The target was a bacterial nucleotidyltransferase family protein.

Target sequence: MINPMLKVPRDKLPEFCRAHHILELAVFGSATRADFRPDESDVDLLVTFDPEAKFGLLAYGRIARELSELFGRRVDLVEKKGLKPAVRESVLGTEEILYAK

Starting nanobody, numbered sequentially along the chain: QVQLVQSGGGLVQAGGSLRLSCAASVRTFSNYVFGWYRQAPGKQRELVADIFPDGGALYADSGKGRFTISRDNAKNTVYLQMNRLKPEDTAVYYCHAKLLGVPGANAWGQGTQVTVSS

Here is the predicted structure of the unmutated complex.
Amino acid sequence: MINPMLKVPRDKLPEFCRAHHILELAVFGSATRADFRPDESDVDLLVTFDPEAKFGLLAYGRIARELSELFGRRVDLVEKKGLKPAVRESVLGTEEILYAK
Amino acid sequence: QVQLVQSGGGLVQAGGSLRLSCAASVRTFSNYVFGWYRQAPGKQRELVADIFPDGGALYADSGKGRFTISRDNAKNTVYLQMNRLKPEDTAVYYCHAKLLGVPGANAWGQGTQVTVSS
């Protein structure tokens, strides 16, 4: 369940995701819990890119910055395939989908 | 694993300037989002500025137009230039580093006091 205090840019998100070859975008962490503080908490986003898309670190950093602008707050962008085993179980199954192709 | 060492704080008269520095001990400095936060006595810690790997910065309203965040990838150092300082800018300033794309990979600097006298 997404915390109701999180303002999700639902109008702009589909076009953004298509433009950046994002197949799925989800929120996890504090924004899915009651302890989310809209003035202080980062927004943790879990992303799956099209495997055919190729891009470098600067593009990844730009995507994170542009998402932060869209959400109006700092976004921590995490690729699903980059999750370490130790944290994977705590993240997967608790996420809430914001966009899926 | 990330160590952040801050410097550059101190006492300054209102209207003056200070430059804060934060040296990072990391192998992949360019992969981090760095930020400056501040905490005044009795208040919650608040964001001042973030700088992303692409060099783009986001600023909180309190310092917009007066503060500039920058990063020097060659020196593994992040700066906060603070101009036209006001007494309400008095706080302990903290640098923060977050390794983009890795949950829980973040660190805080030790803090540096900035005091602005009228």
């Amino acid at each position: 369940m997404i915390n109701p205090m999180l303002k999700v840019p639902r109008d702009k998100l589909p076009e953004f995701c298509r433009a950046h070859h994002i197949l799925e975008l989800a929120v996890f962490g504090s924004a899915t819990r009651a302890d989310f503080r809209p003035d202080e908490s980062d927004v943790d986003l879990l992303v799956t890119f099209d495997p055919e898309a190729k891009f470098g670190l600067l593009a990844y950093g730009r995507i994170a910055r542009e998402l932060s602008e869209l959400f109006g707050r700092r976004v921590d962008l995490v690729e699903k395939k980059g999750l370490k085993p130790a944290v994977r179980e705590s993240v997967l199954g608790t996420e809430e989908i914001l966009y899926a192709k | 694993q990330v160590q952040l060492v801050q410097s550059g704080g101190g006492l300054v008269q209102a209207g003056g300037s200070l430059r804060l520095s934060c040296a990072a001990s990391v192998r992949t400095f360019s992969n981090y989002v760095f930020g400056w936060y501040r905490q005044a006595p009795g208040k919650q810690r608040e964001l001042v500025a973030d700088i992303f790997p692409d060099g783009g910065a986001l600023y909180a309203d309190s310092g917009k137009g007066r503060f500039t965040i920058s990063r020097d990838n060659a020196k593994n150092t992040v700066y906060l230039q603070m101009n036209r300082l006001k007494p309400e800018d008095t706080a302990v300033y903290y640098c923060h580093a977050k390794l983009l794309g890795v949950p829980g990979a973040n660190a805080w600097g030790q803090g540096t006091q900035v005091t602005v006298s009228s």

All structures and outcomes here were computed, and none was measured in the lab.

The first variant made G56D + G101S in the nanobody. G56, in CDR2, had only grazed the target's R65, while G101, in CDR3, formed a backbone-to-backbone hydrogen bond with the target's L77. It was predicted to bind worse than the template (the best design so far, here the starting nanobody). The model could not place it reliably on the target. Glycine allows close approaches and unusual backbone angles, so either new side chain may have been hard to accommodate.

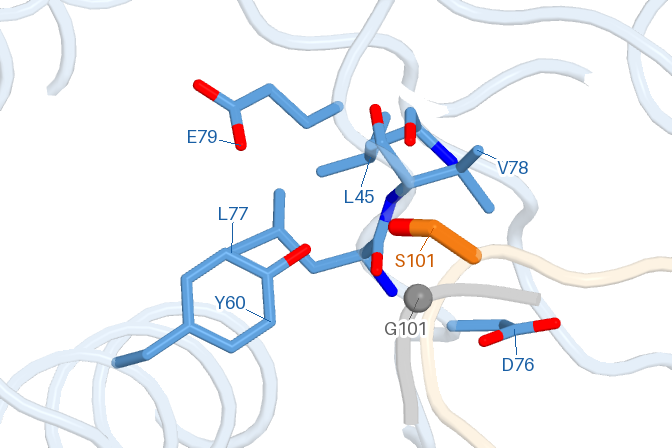
G101S laid onto the template's pose near target Y60, L77 and V78, with the old side chain gray, the new one orange and target residues blue. Each close-up shows one of several predicted models, with close polar atoms joined by dashes; a bond that most other predictions lack is treated as absent in the text.

N31S + L58F changed a CDR1 asparagine that rested on the target's L57 and a CDR2 leucine that lay against the target's E69. Predicted affinity was lower, and no dependable binding mode emerged. Serine may have been too short to reach the leucine, or the aromatic ring a poor partner for the glutamate.

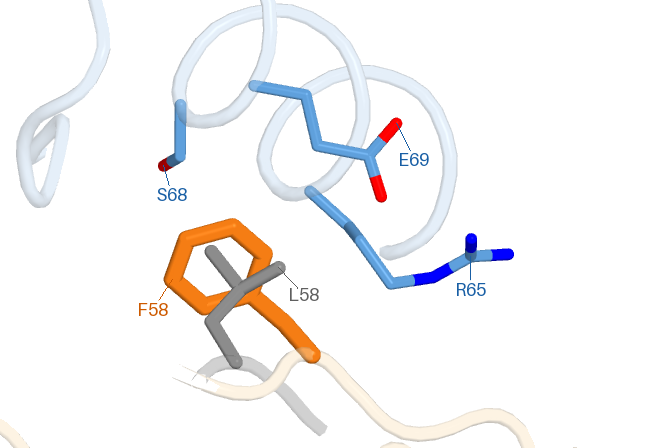
L58F with target R65, S68 and E69.

N31H + L100T paired another replacement facing the target's L57 with one in CDR3, where L100 packed against the target's helical Y60 and A64. This was a predicted loss, with the pose left uncertain. Threonine is shorter and more polar than leucine and might have covered that hydrophobic surface poorly, although the histidine could also have contributed.

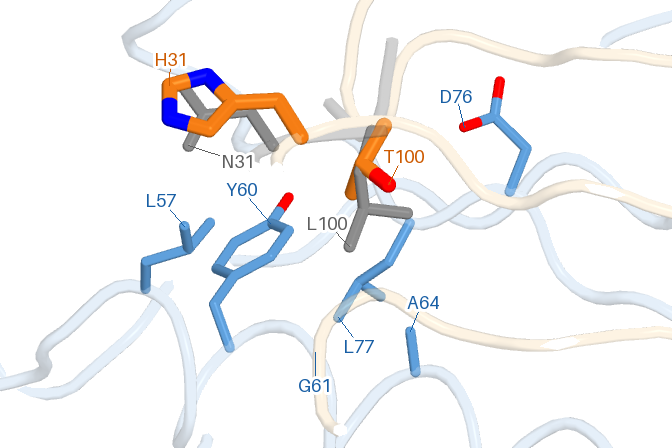
L100T and N31H with target L57, Y60, G61 and A64.

G56R + L58F stayed within CDR2, where the glycine brushed the target's R65 and the leucine touched its E69. The variant was predicted to bind worse and had no settled pose. An arginine beside R65 could have been repelled, but aspartate there had also been part of a loss, which hinted more at limited room or a need for glycine. The phenylalanine remained a suspect too.

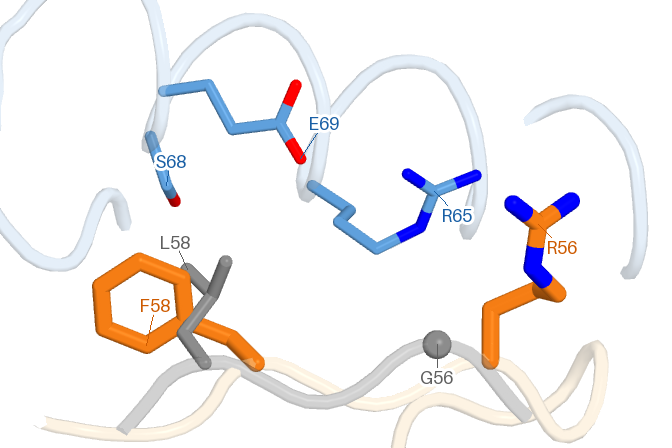
L58F and G56R with target R65, S68 and E69.

N31F + G101A altered the contact with the target's L57 and the glycine hydrogen-bonded to its L77. Predicted affinity fell, and the complex could not be modelled with confidence. Alanine retains the backbone groups needed for that bond, but even a methyl group might have crowded the target's strand. Its effect could not be separated from that of the bulky F31.

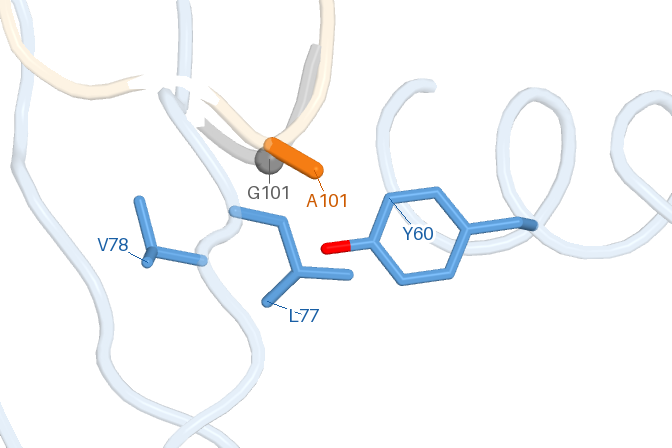
G101A with target Y60, L77 and V78.

L99P + P103L moved a proline within CDR3. L99 had no consistent target contact, and P103 sat on the target's V78 and L83. The result was a predicted gain, and this variant became the template.

P99 also made no consistent contact, whereas L103 reached the target's F28 and V87, and the nanobody's L100 picked up target L57 and G61. Meanwhile, the nanobody's P53 lost its packing on G61, its D54 stopped packing on R65 but kept the salt bridge, and its H96 lost a hydrogen bond to R74. Proline may have stiffened the loop in a useful shape, or leucine may have reached the hydrophobic patch better.

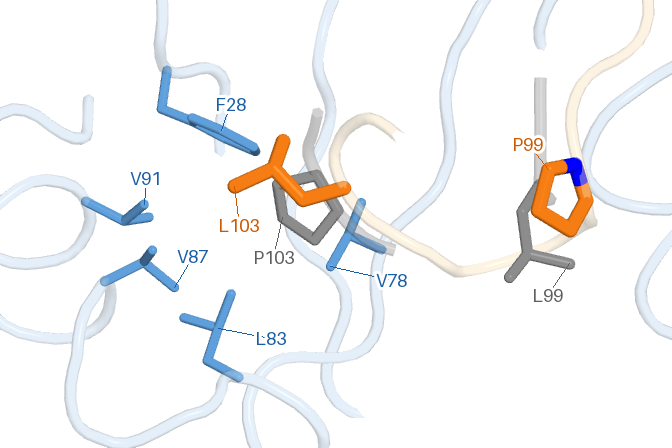
P103L and L99P with target F28, V78, L83 and V87.

P53A + G56I replaced two CDR2 residues that made only glancing contacts in this template, with the target's L58 and R65 respectively. It was predicted to bind much worse, and its placement was unreliable. Such light contacts did not explain the size of the drop. Proline and glycine often set the shape of a turn, so the loop itself may have been disturbed.

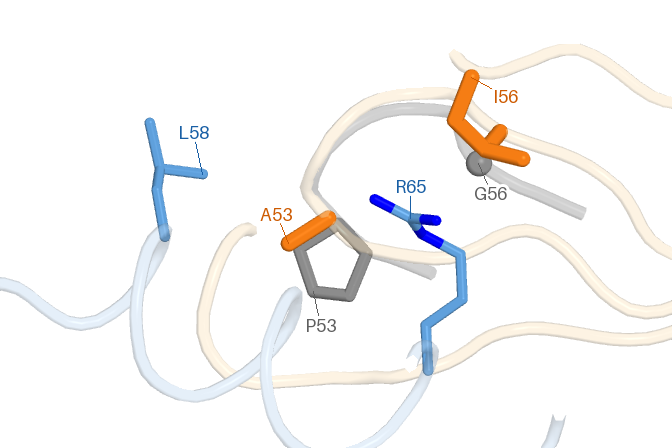
G56I and P53A with target L58 and R65.

In D54L + G56F, the nanobody's D54 had formed a salt bridge with the target's R65, which G56 just skimmed. Predicted affinity was far lower, with no trustworthy pose. Leucine cannot make that charge pair, and setting two hydrophobic side chains beside an arginine while giving up the glycine plausibly compounded the problem.

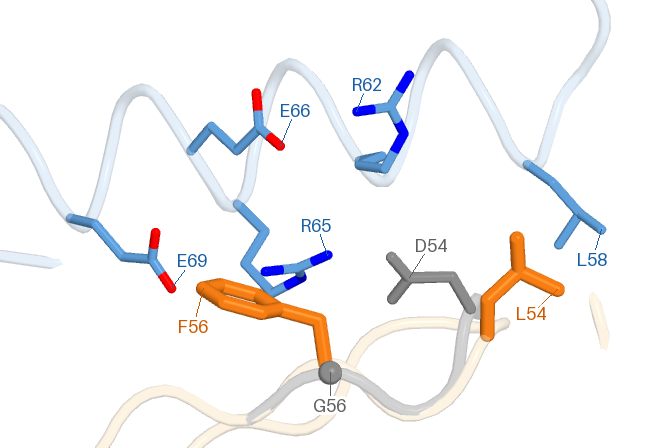
G56F and D54L laid onto the template's pose near target R62, R65 and E69.

L58K + H96D introduced a charge into both CDR2 and CDR3. The nanobody's L58 had leaned on the target's R65 and E69, and H96 was hardly in contact with the target's R74. A large predicted loss followed, and the model found no convincing arrangement. Each new residue had an oppositely charged target residue nearby, so simple charge matching did not explain it, though lysine might have been repelled by R65.

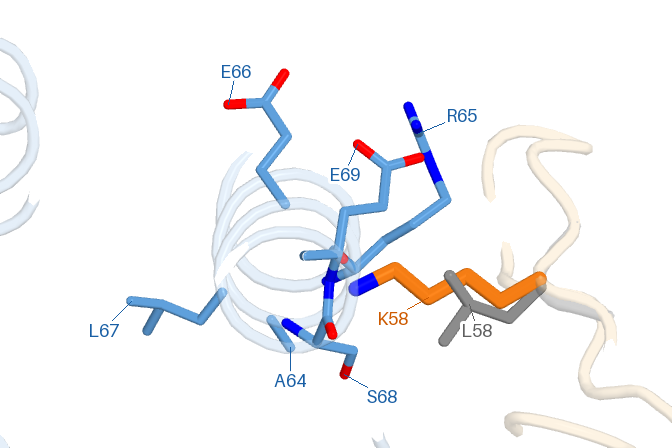
L58K laid onto the template's pose near target R65, S68 and E69.

P53I + G56S + L100F changed the CDR2 proline and glycine at the fringes of target L58 and R65, along with the CDR3 leucine covering target L57, Y60 and G61. This variant was predicted to bind far worse and lacked a reliable pose. The ring may have fitted poorly against the helix, but a distorted CDR2 turn was just as plausible.

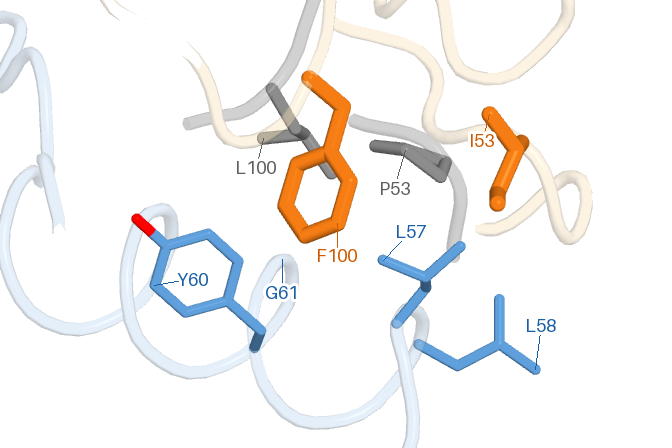
L100F and P53I with target L57, L58, Y60 and G61.

F52N + G101R + L103N touched both loops again. F52 had packed on the target's A64 and R65, G101 lay loosely by its Y60, L77 and V78, and L103 contacted its F28 and V87. Predicted affinity dropped sharply, and no clear binding geometry remained. Two hydrophobic contacts became polar while a glycine gave way to a long charged side chain, and any of these could have been responsible.

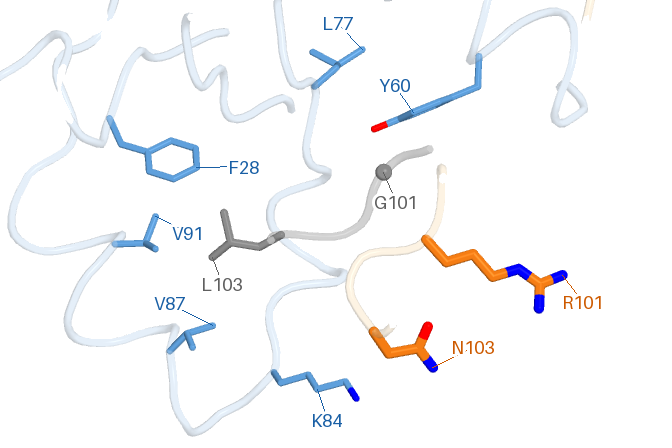
L103N and G101R laid onto the template's pose near target F28, Y60, L77 and V87.

P53D + D54E replaced the nanobody proline grazing the target's L58 and the aspartate paired with its R65. It was predicted to bind worse, again without a confident placement. Extra negative charge was apparently not enough, even near the target's arginines. The longer glutamate may have misaligned the salt bridge, or the turn may have needed its proline.

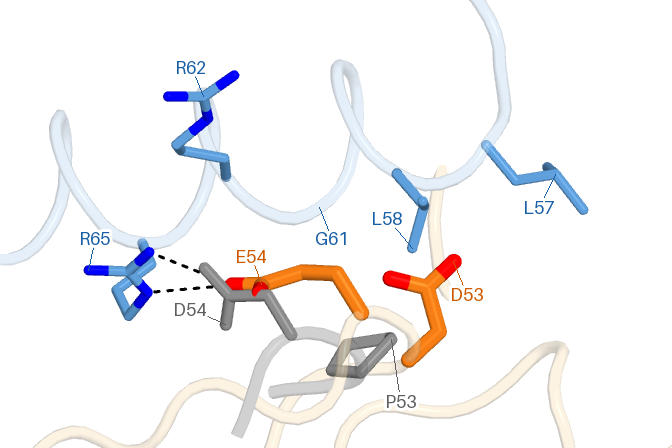
D54E and P53D with target L58, R62 and R65.

S30E + L103V changed a CDR1 serine at the edge of the target's L57 and the leucine on its F28 and V87. Predicted affinity was essentially unchanged, so the template stayed. E30 packed on L57, and V103 kept both contacts while adding target V78. The nanobody's V33 and H96 engaged R74, and G101 regained its backbone bond to L77. These additions brought no net predicted benefit, but suggested that position 103 tolerated a smaller hydrophobic residue.

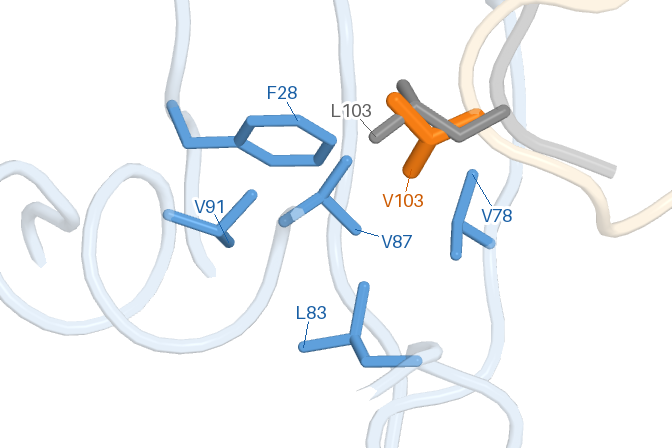
L103V with target F28, V78 and V87.

F52W + H96D enlarged the ring lying on the target's A64 and R65 and replaced the histidine that barely reached its R74. This variant was predicted to bind better and became the template.

W52 kept the old contacts and extended to target S68 and R74, while D96 formed a salt bridge with R74. Around that arginine, the nanobody's framework Y37 traded a hydrogen bond for packing, and its D50 lost a packing contact. The new charge pair and the broader ring were both plausible contributors. Since H96D was tolerated here, the earlier loss with L58K + H96D probably reflected the lysine or that particular combination.

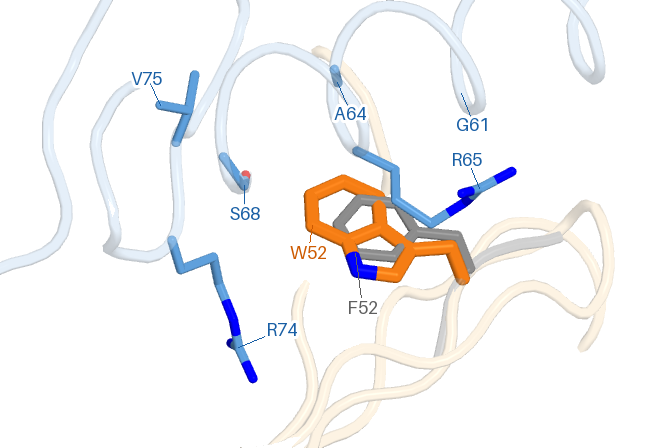
F52W with target A64, R65, S68 and R74.

W52F + L58R + L103P restored two starting residues and added an arginine. W52 had covered the target's A64, R65, S68 and R74, the nanobody's L58 had touched R65, S68 and E69, and L103 had rested on target F28 and V87. Predicted affinity was higher, and this became the template.

F52 drew back to A64 and R65, and P103 packed on V78. R58 kept the leucine's partners, despite coming close to the like-charged R74. The nanobody's V33 gained packing on R74 and its P53 on L57 and G61, while Y37 lost packing on R74 and L100 on L57 and G61. Arginine's flat, charged tip may have suited the surface near E69, but lysine's earlier result argued against charge alone. Neither W52 nor L103 was needed in this setting, which pointed indirectly to D96 and P99 as useful.

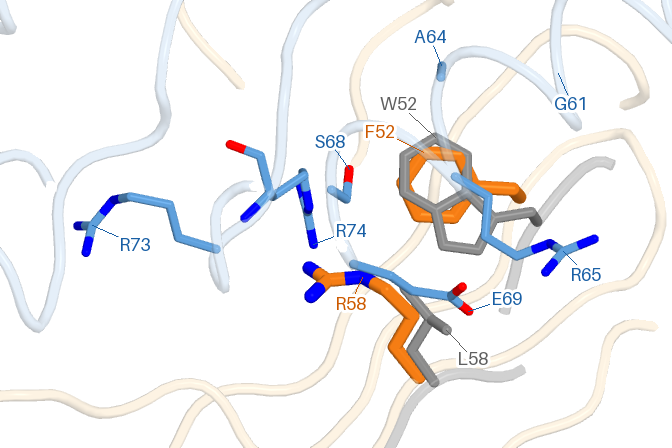
W52F and L58R with target A64, R65, S68, E69 and R74.

N31S + P53L changed two nanobody residues that packed on the target's L57, with the proline also touching its G61. The variant was predicted to bind worse, so the template was kept. S31 scarcely reached L57, L53 held L57 but lost G61, and the nanobody's D54 lost G61 as well. A shorter side chain and a less constrained turn probably loosened the fit against this helix.

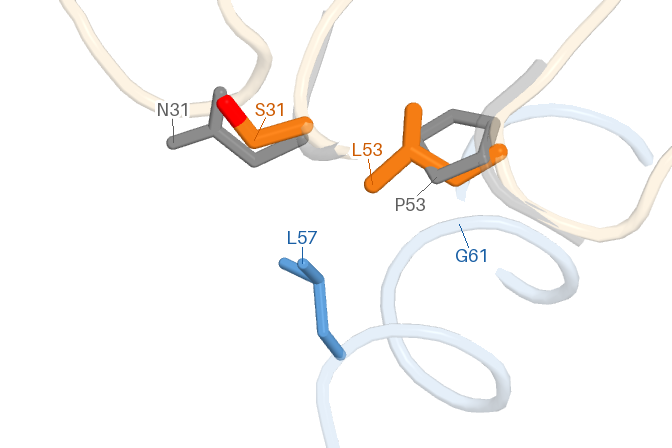
P53L and N31S with target L57 and G61.

The best design overall carried L58R + H96D + L99P relative to the start. It was predicted to bind far better, with a confidently modelled interface.

Final nanobody: QVQLVQSGGGLVQAGGSLRLSCAASVRTFSNYVFGWYRQAPGKQRELVADIFPDGGARYADSGKGRFTISRDNAKNTVYLQMNRLKPEDTAVYYCDAKPLGVPGANAWGQGTQVTVSS

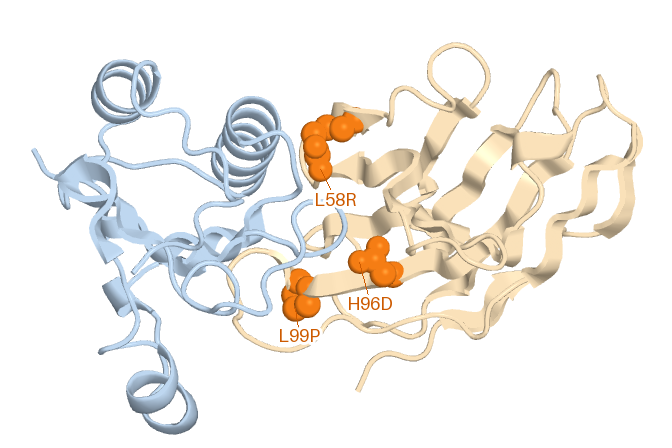
The final complex, with the target pale blue, the nanobody pale orange and side chains that differ from the start as orange spheres.

For this target, the predictions favored acidic partners for its arginines, with nanobody D50 and D96 on R74 and D54 on R65. Along the target's helical face, they favored an aromatic residue at nanobody position 52 over A64 and R65, L100 on Y60 and A64, N31 and P53 against L57, and R58 beside E69. In CDR3, they favored G101 for backbone pairing with target L77, a nonpolar residue at 103 near V78, and P99, possibly for loop shape. The nanobody's K98 and N106 added contacts with target D76 and D42 but were never varied.

The predictions argued against replacing the nanobody's N31, P53, D54, G56, L100 or G101, against phenylalanine or lysine at 58, and against asparagine at 52 or 103. Every variant combined replacements, so these were patterns across variants rather than isolated effects.